Reading a minibinder interface one mutant at a time

The surface this binder covers is made of one face of a helix and the neighboring strands and loops, a mixture of nonpolar and charged side chains. It belongs to a U-box domain-containing protein 35-like from the 50 kb inversion clade, possibly a single domain of it.

Target sequence: MDRIQERDESNRSRHSSSSVVALAIKGNKKSKYVVQWALNKFVPEGMIVFKLIHVHAGIVGVPTPMGNLLPISQVRDDVAAAYRQEVEWQTNQMLLPFKKMCEQRKVHVDVVVIESDDVASAVAEEITKDGITKLVVGASSGGLFKSRTPGTPSTLSVNAFNLKCQFYIG

Starting binder, a helical protein of 86 residues: MLSKETKEKLKEYFKKYKIKSLEELSELLKEFGIEPNKENLKEIKEILKEQYKNAKSSENAYSDDALYFWYALKLILRNYKKKKEQ

Predicted starting complex, target first:
Amino acid sequence: MDRIQERDESNRSRHSSSSVVALAIKGNKKSKYVVQWALNKFVPEGMIVFKLIHVHAGIVGVPTPMGNLLPISQVRDDVAAAYRQEVEWQTNQMLLPFKKMCEQRKVHVDVVVIESDDVASAVAEEITKDGITKLVVGASSGGLFKSRTPGTPSTLSVNAFNLKCQFYIG
Amino acid sequence: MLSKETKEKLKEYFKKYKIKSLEELSELLKEFGIEPNKENLKEIKEILKEQYKNAKSSENAYSDDALYFWYALKLILRNYKKKKEQ
């Protein structure tokens, strides 16, 4: 925002900021329908940006050609790096159709991939960090955001309405 | 499909030489006249699987080299598919 300033632009430069909707994407067969639902719900509101959040478990092992896993501490560093590149590529390929769905509907999409063994906490942290107030999850993910004890991401609750974020099942 | 002669050259090469980069592996395939399509790379993967198994049994350094090549071939296949789409 350079000099357009701001006031001569009535409130347009302020309102040219898009509202952000986060989508928690598991990468299963139903993820396509979550994205489609969110597009249908939010595109009519105009000026919408999506943040696709995908969380995957930490890499603790490297598959071998024999089908077993070697602990990552037991492989040479270049092997571990090559496997991490493989995982990164696989994740990007899985997310690519969802990015294209958004782009076809003229919705800007940011993708965030998070390595964590606690999906709900990782998603809650990400949406809180950016002040995101709208979160879409798939029906199979709804239980991940059930009530938590005090001291966890406090924006999640069994009622979901105590979250400072509107919670949608897509 | 790789000829028996080409497979034996690959086996001999992998035993004798250490390829330490994706570029070197890609150039090896070119020098052997191997198009990095899915079918040919599947046959090379079987060679590497056998070498990994044998190297692991003897506790020598070839097991890490074979495992590295196993993942490097995946990257080569992707580069080939990308160029083919262009």

Every structure and effect here comes from prediction, and none from measurement. All changes are in the binder, and each mutant is compared with the template, the best design so far.

What happens with glutamate in place of Asp64 and lysine in place of Tyr68, both in the fourth helix? Computed binding goes down. Glu64 still meets target Arg76, adding a hydrogen bond to its backbone and contact with Val75. Lys68 forms a salt bridge with target Asp78 but loses the tyrosine's contact with Ala82. The new polar bonds may not repay the lost ring, though neither change is isolated.

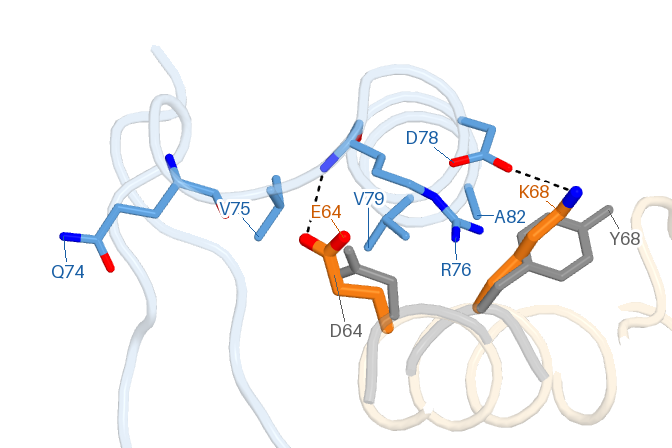
Lys68 and Glu64 near target Arg76, Asp78 and Ala82, with old side chains gray, new ones orange and target residues blue. Each close-up shows one of several predicted models, with close polar atoms joined by dashes; the text goes by what most predictions agree on, which may be fewer bonds.

How does methionine fare in place of Arg78, further along that helix? Predicted affinity is about the same. Arginine forms a salt bridge with target Glu86 and lies against Trp89. Methionine touches both without a charge, so the bridge seems dispensable.

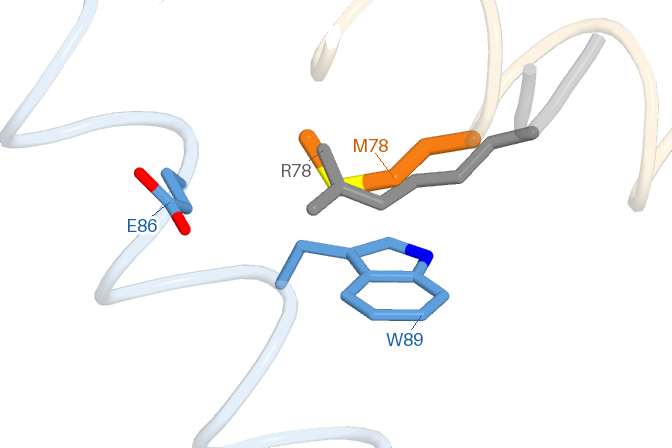
Methionine in place of Arg78, with target Glu86 and Trp89.

What about glutamate in place of Lys53, in the third helix, with arginine in place of Leu67? Computed binding goes down sharply, and no reliable complex emerges. In the template, Lys53 rests on target Met66 and Leu67 on Val79. A charge against that nonpolar valine is a plausible cause, but the change at 53 could contribute.

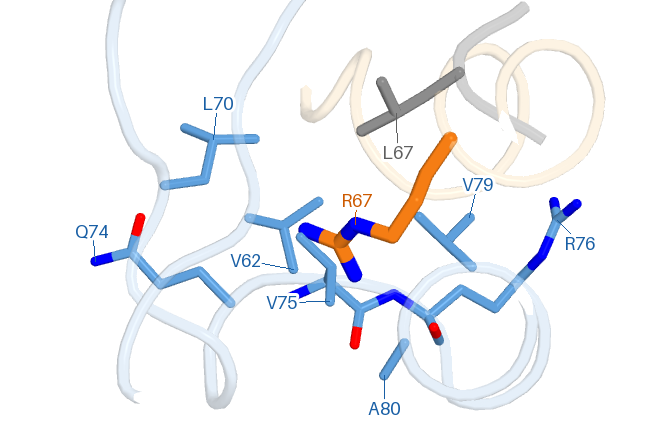
Arginine in place of Leu67, laid onto the earlier pose near target Val79.

And tyrosine in place of Lys53, alone? The prediction is level. The ring touches target Met66 just as lysine does, suggesting that this contact needs no positive charge.

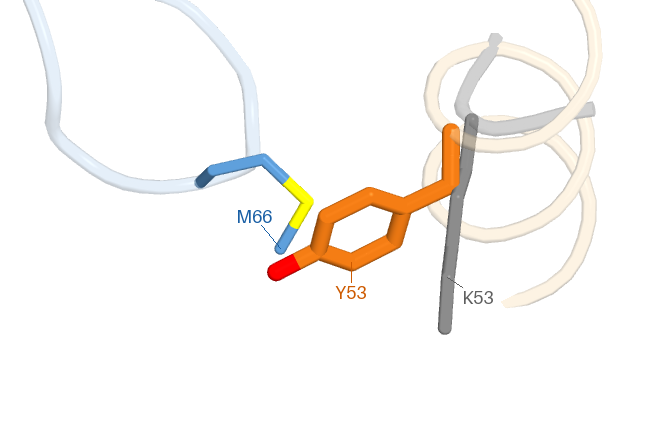
Tyrosine in place of Lys53, beside target Met66.

What does aspartate do in place of Tyr68? It is computed to be strongly unfavorable, leaving the binder's placement uncertain. The ring that covers target Asp78 and Ala82 is gone, and a negative charge so near Asp78 would probably be repelled.

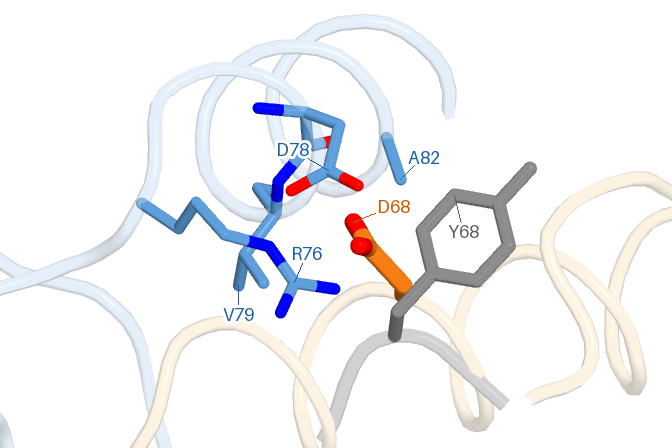
Aspartate in place of Tyr68, laid onto the earlier pose near target Asp78 and Ala82.

What follows from glutamate in place of Asp64 with glutamine in place of Leu67? This mutant comes out behind in the prediction, with no dependable pose to inspect. A polar amide may suit target Val79 less well than leucine does. Yet Glu64, at the position facing target Arg76, has now appeared in two losing mutants and may share the blame.

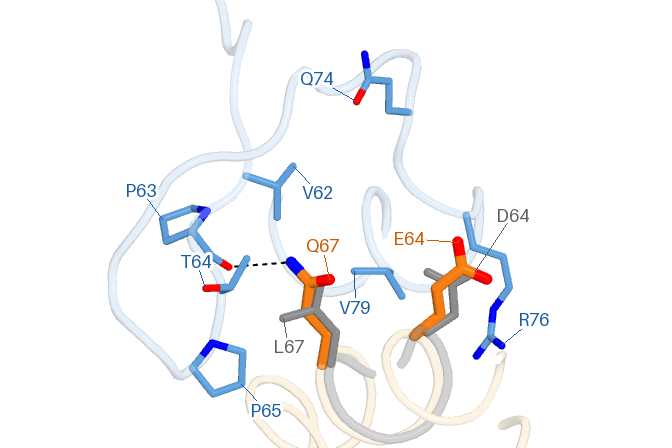
Gln67 and Glu64, with target Pro65, Arg76 and Val79.

Suppose we put valine in place of Asp64 and phenylalanine in place of Tyr71? Predicted affinity is much lower, and the pose is unresolved. Tyr71 sits among target Val62, Tyr83 and Glu86 and hydrogen-bonds to the backbone of Pro63. Phenylalanine lacks the hydroxyl for that bond, while valine removes an acid beside target Arg76. Either loss could matter.

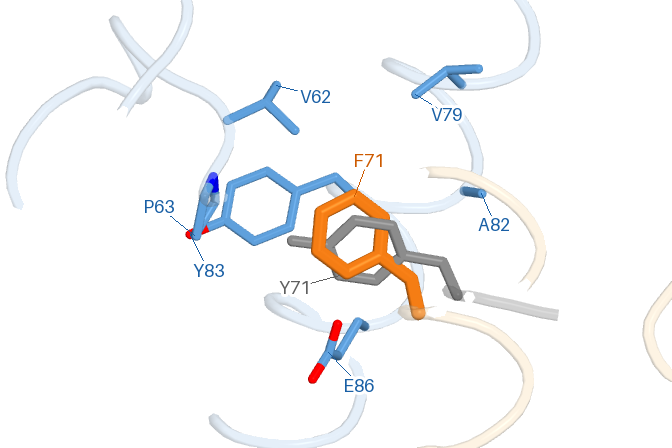
Phenylalanine in place of Tyr71, with target Val62, Pro63, Tyr83 and Glu86.

Where does leucine in place of Arg78 leave us? Computed binding hardly moves. Leucine keeps the contact with target Trp89 and lets go of Glu86, while binder Leu75 reaches Gln85 and Glu86 on the target, perhaps compensating.

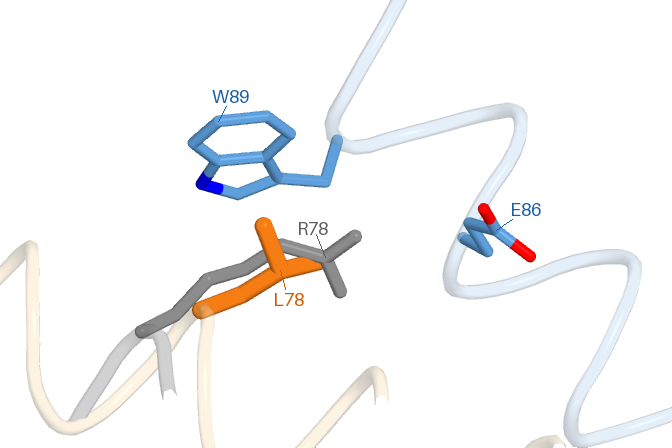
Leucine in place of Arg78, with target Glu86 and Trp89.

What of leucine in place of Ala61 and phenylalanine in place of Tyr68? The pair is computed to be roughly neutral. Ala61 only grazes target Arg76, and Leu61 makes no lasting contact. Phe68 still covers target Asp78 and Ala82 and adds Val79, so the hydroxyl here appears unnecessary.

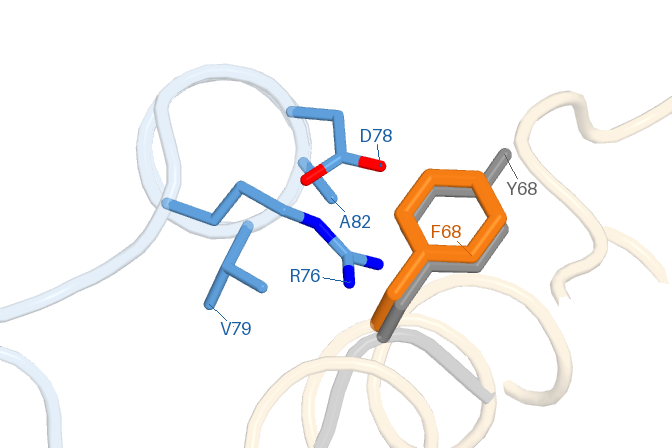
Phenylalanine in place of Tyr68, with target Asp78, Val79 and Ala82.

How about leucine in place of Tyr62 and arginine in place of Asp65? Predicted affinity is essentially unchanged. Binder position 62 stays off the target, and Arg65 merely brushes target Arg76, where aspartate forms a salt bridge. The contacts do not explain why this reversal of charge is tolerated.

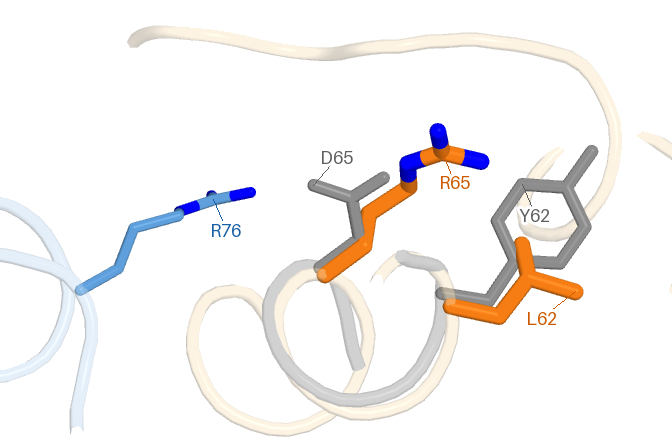
Arg65 and Leu62, shown with target Arg76.

What does asparagine bring in place of Arg78? Computed binding goes up, and this mutant becomes the template. A hydrogen bond to target Glu86 replaces the salt bridge, the Trp89 contact stays, and binder Leu75 now meets target Ala82, Gln85 and Glu86. Methionine and leucine also let Leu75 approach, with no benefit, so the advantage may lie in a short side chain that can still bond to Glu86.

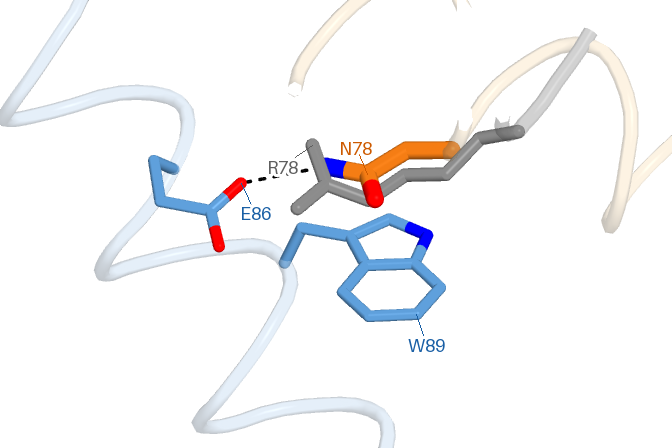
Asparagine in place of Arg78, with target Glu86 and Trp89.

What comes of glutamate in place of Ala61 with leucine in place of Tyr62? The mutant comes out ahead in the prediction, and both changes enter the template. Glu61 makes only glancing contact with target Arg76, and Leu62 none that lasts. Attraction between the opposite charges may help, but these contacts explain little and neither change can take the credit alone.

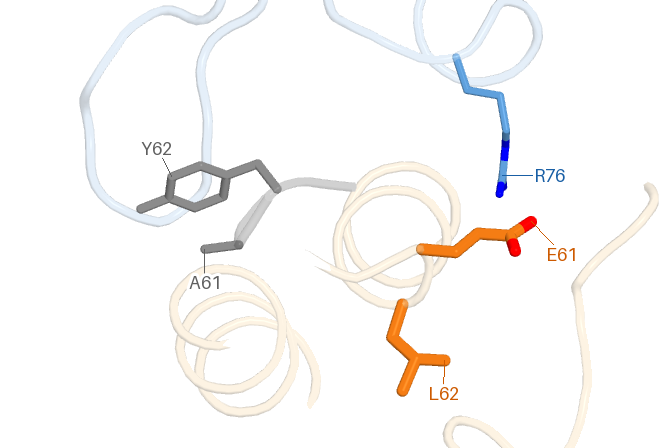
Glu61 and Leu62 with target Arg76, the old binder laid onto the new pose.

Now, what about arginine in place of Asp65 and leucine in place of Tyr68? Predicted affinity is far lower, and no trustworthy pose is found. The mutant gives up both the acid paired with target Arg76 and the ring over Asp78, Val79 and Ala82. Arg65 was tolerated earlier, so its cost may depend on its neighbors.

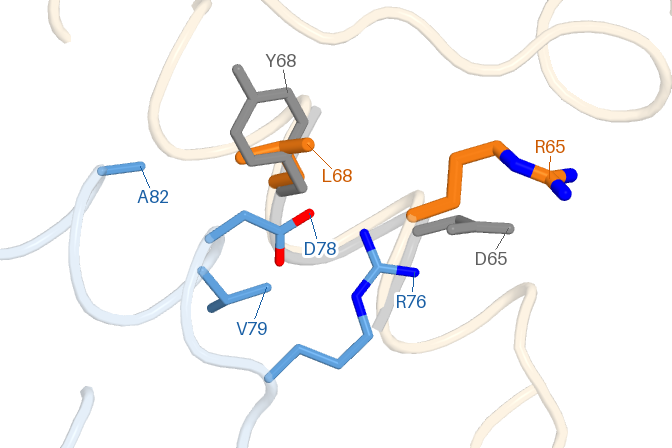
Leu68 and Arg65, with target Arg76, Asp78, Val79 and Ala82.

And leucine in place of Tyr68 with glutamate in place of Leu77? This pair is computed to be favorable, and the template takes both. Leu68 holds target Asp78 and Val79 but releases Ala82, which binder Leu22, from the second helix, now reaches. Binder Leu67 gains target Thr64 and Pro65, while Leu75 loses its contacts. Position 77 stays off the target before and after. The smaller residue at 68 may let the binder settle differently, though Glu77 could also play a part. Leu68 is evidently acceptable here, which casts suspicion on Arg65 in the previous mutant.

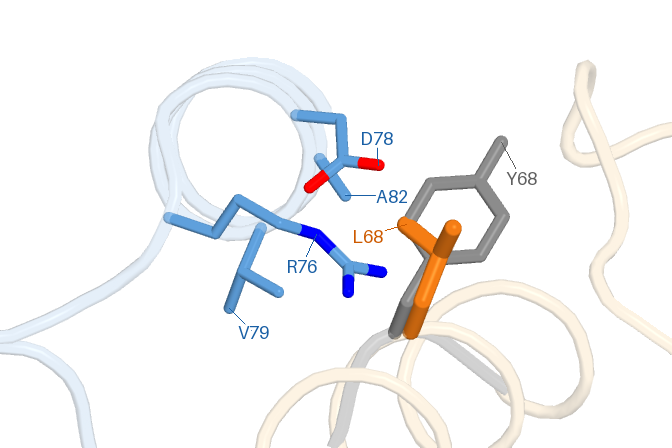
Leucine in place of Tyr68, with target Asp78, Val79 and Ala82.

How does histidine do in place of Trp70? Computed binding goes down steeply. Histidine still touches target Pro65, but binder Leu67 loses that proline and binder Leu22 loses target Ala82. Tryptophan's broad ring probably both covers the proline and supports the packing around it.

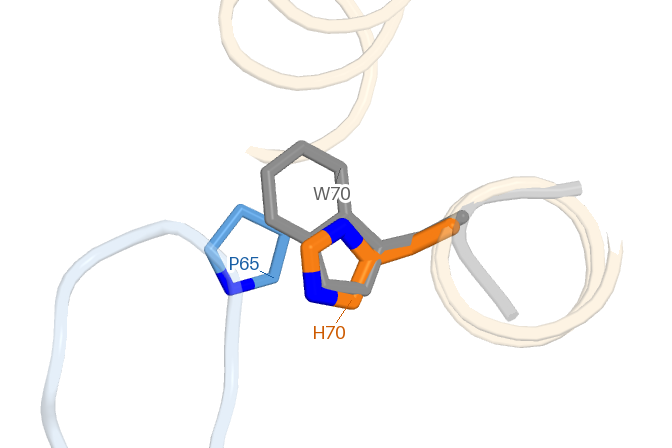
Histidine in place of Trp70, beside target Pro65.

What if lysine in place of Glu23, in the second helix, accompanies histidine in place of Trp70? The mutant comes out far behind in the prediction. Neither residue at 23 engages the target, and the same Leu22 and Leu67 contacts disappear. Histidine alone seems enough to account for this.

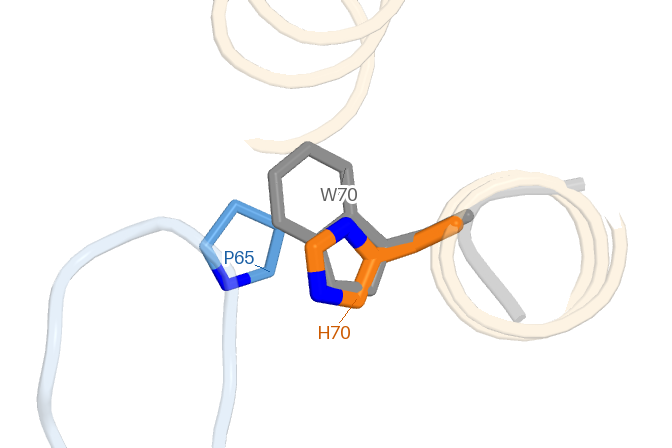
Histidine in place of Trp70 in the double mutant, beside target Pro65.

What do we get from arginine in place of Lys9, in the first helix, and asparagine in place of Asp64? Predicted affinity stays about where it is, as does the template. Position 9 makes no steady contact. Asn64 keeps target Arg76, bonds to its backbone and touches Val79, while binder Glu61 forms a salt bridge with Arg76, possibly standing in for the lost charge.

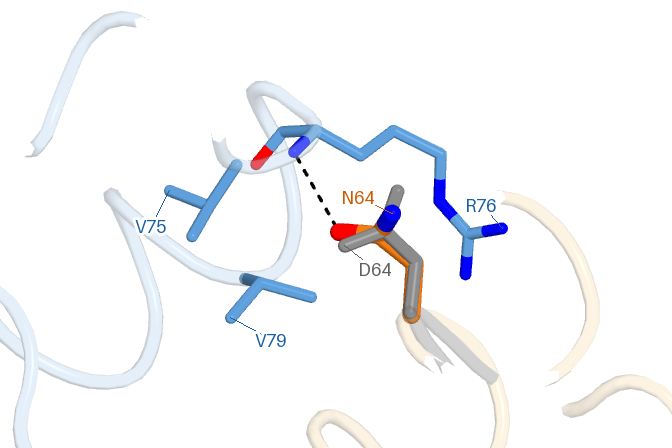
Asparagine in place of Asp64, with target Arg76 and Val79.

And asparagine in place of Asp64 with arginine in place of Asp65? The combination is computed to be unfavorable. Asn64 and Glu61 bond to target Arg76 as in the previous mutant, but the Asp65 salt bridge is lost, Arg65 scarcely reaches Arg76, and binder Lys18 brings another positive charge close. Since Asn64 was tolerated, the likely cause is Arg65 making this neighborhood too positive.

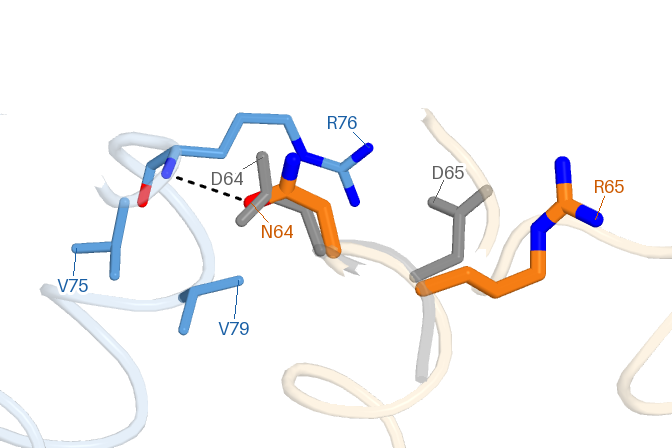
Asn64 and Arg65, with target Val75, Arg76 and Val79.

The best design is therefore the template carrying Glu61, Leu62, Leu68, Glu77 and Asn78. Its predicted affinity is much higher than the starting binder's, and its interface is modelled with confidence.

Final sequence: MLSKETKEKLKEYFKKYKIKSLEELSELLKEFGIEPNKENLKEIKEILKEQYKNAKSSENELSDDALLFWYALKLIENNYKKKKEQ

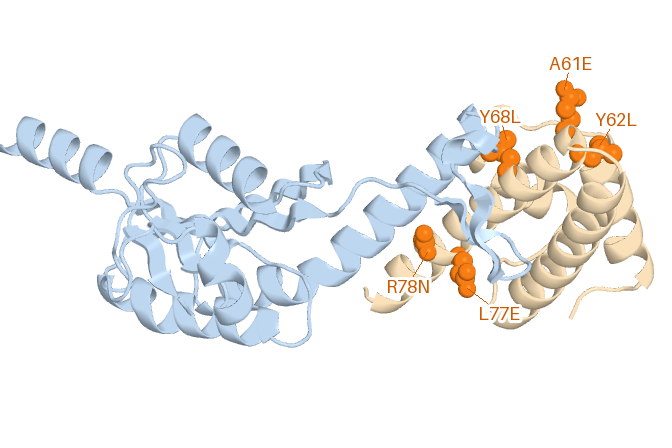
The final complex, with the target pale blue, the binder pale orange and side chains that differ from the start as orange spheres.

So what does this target want? The predictions favor a well-covered stretch from target Thr64 to Met66, served by binder Lys49, Tyr52, Lys53, Leu67 and Trp70. Position 53 also accepts tyrosine, but histidine is a poor substitute for the large ring at 70. Binder Tyr71, with its bond to the backbone of target Pro63, and Leu67, against Val79, look worth keeping, although each was only changed alongside another residue.

At binder position 68 the predictions favor an aromatic or nonpolar side chain, and disfavor aspartate and probably lysine. Around target Arg76 they favor acids, notably Asp65 and perhaps Glu61, with aspartate or asparagine at 64; arginine at 65 is risky, though tolerated once. At target Glu86 and Trp89, with binder Lys74 alongside the glutamate, they favor a short, hydrogen-bonding asparagine at binder position 78 over arginine, methionine or leucine.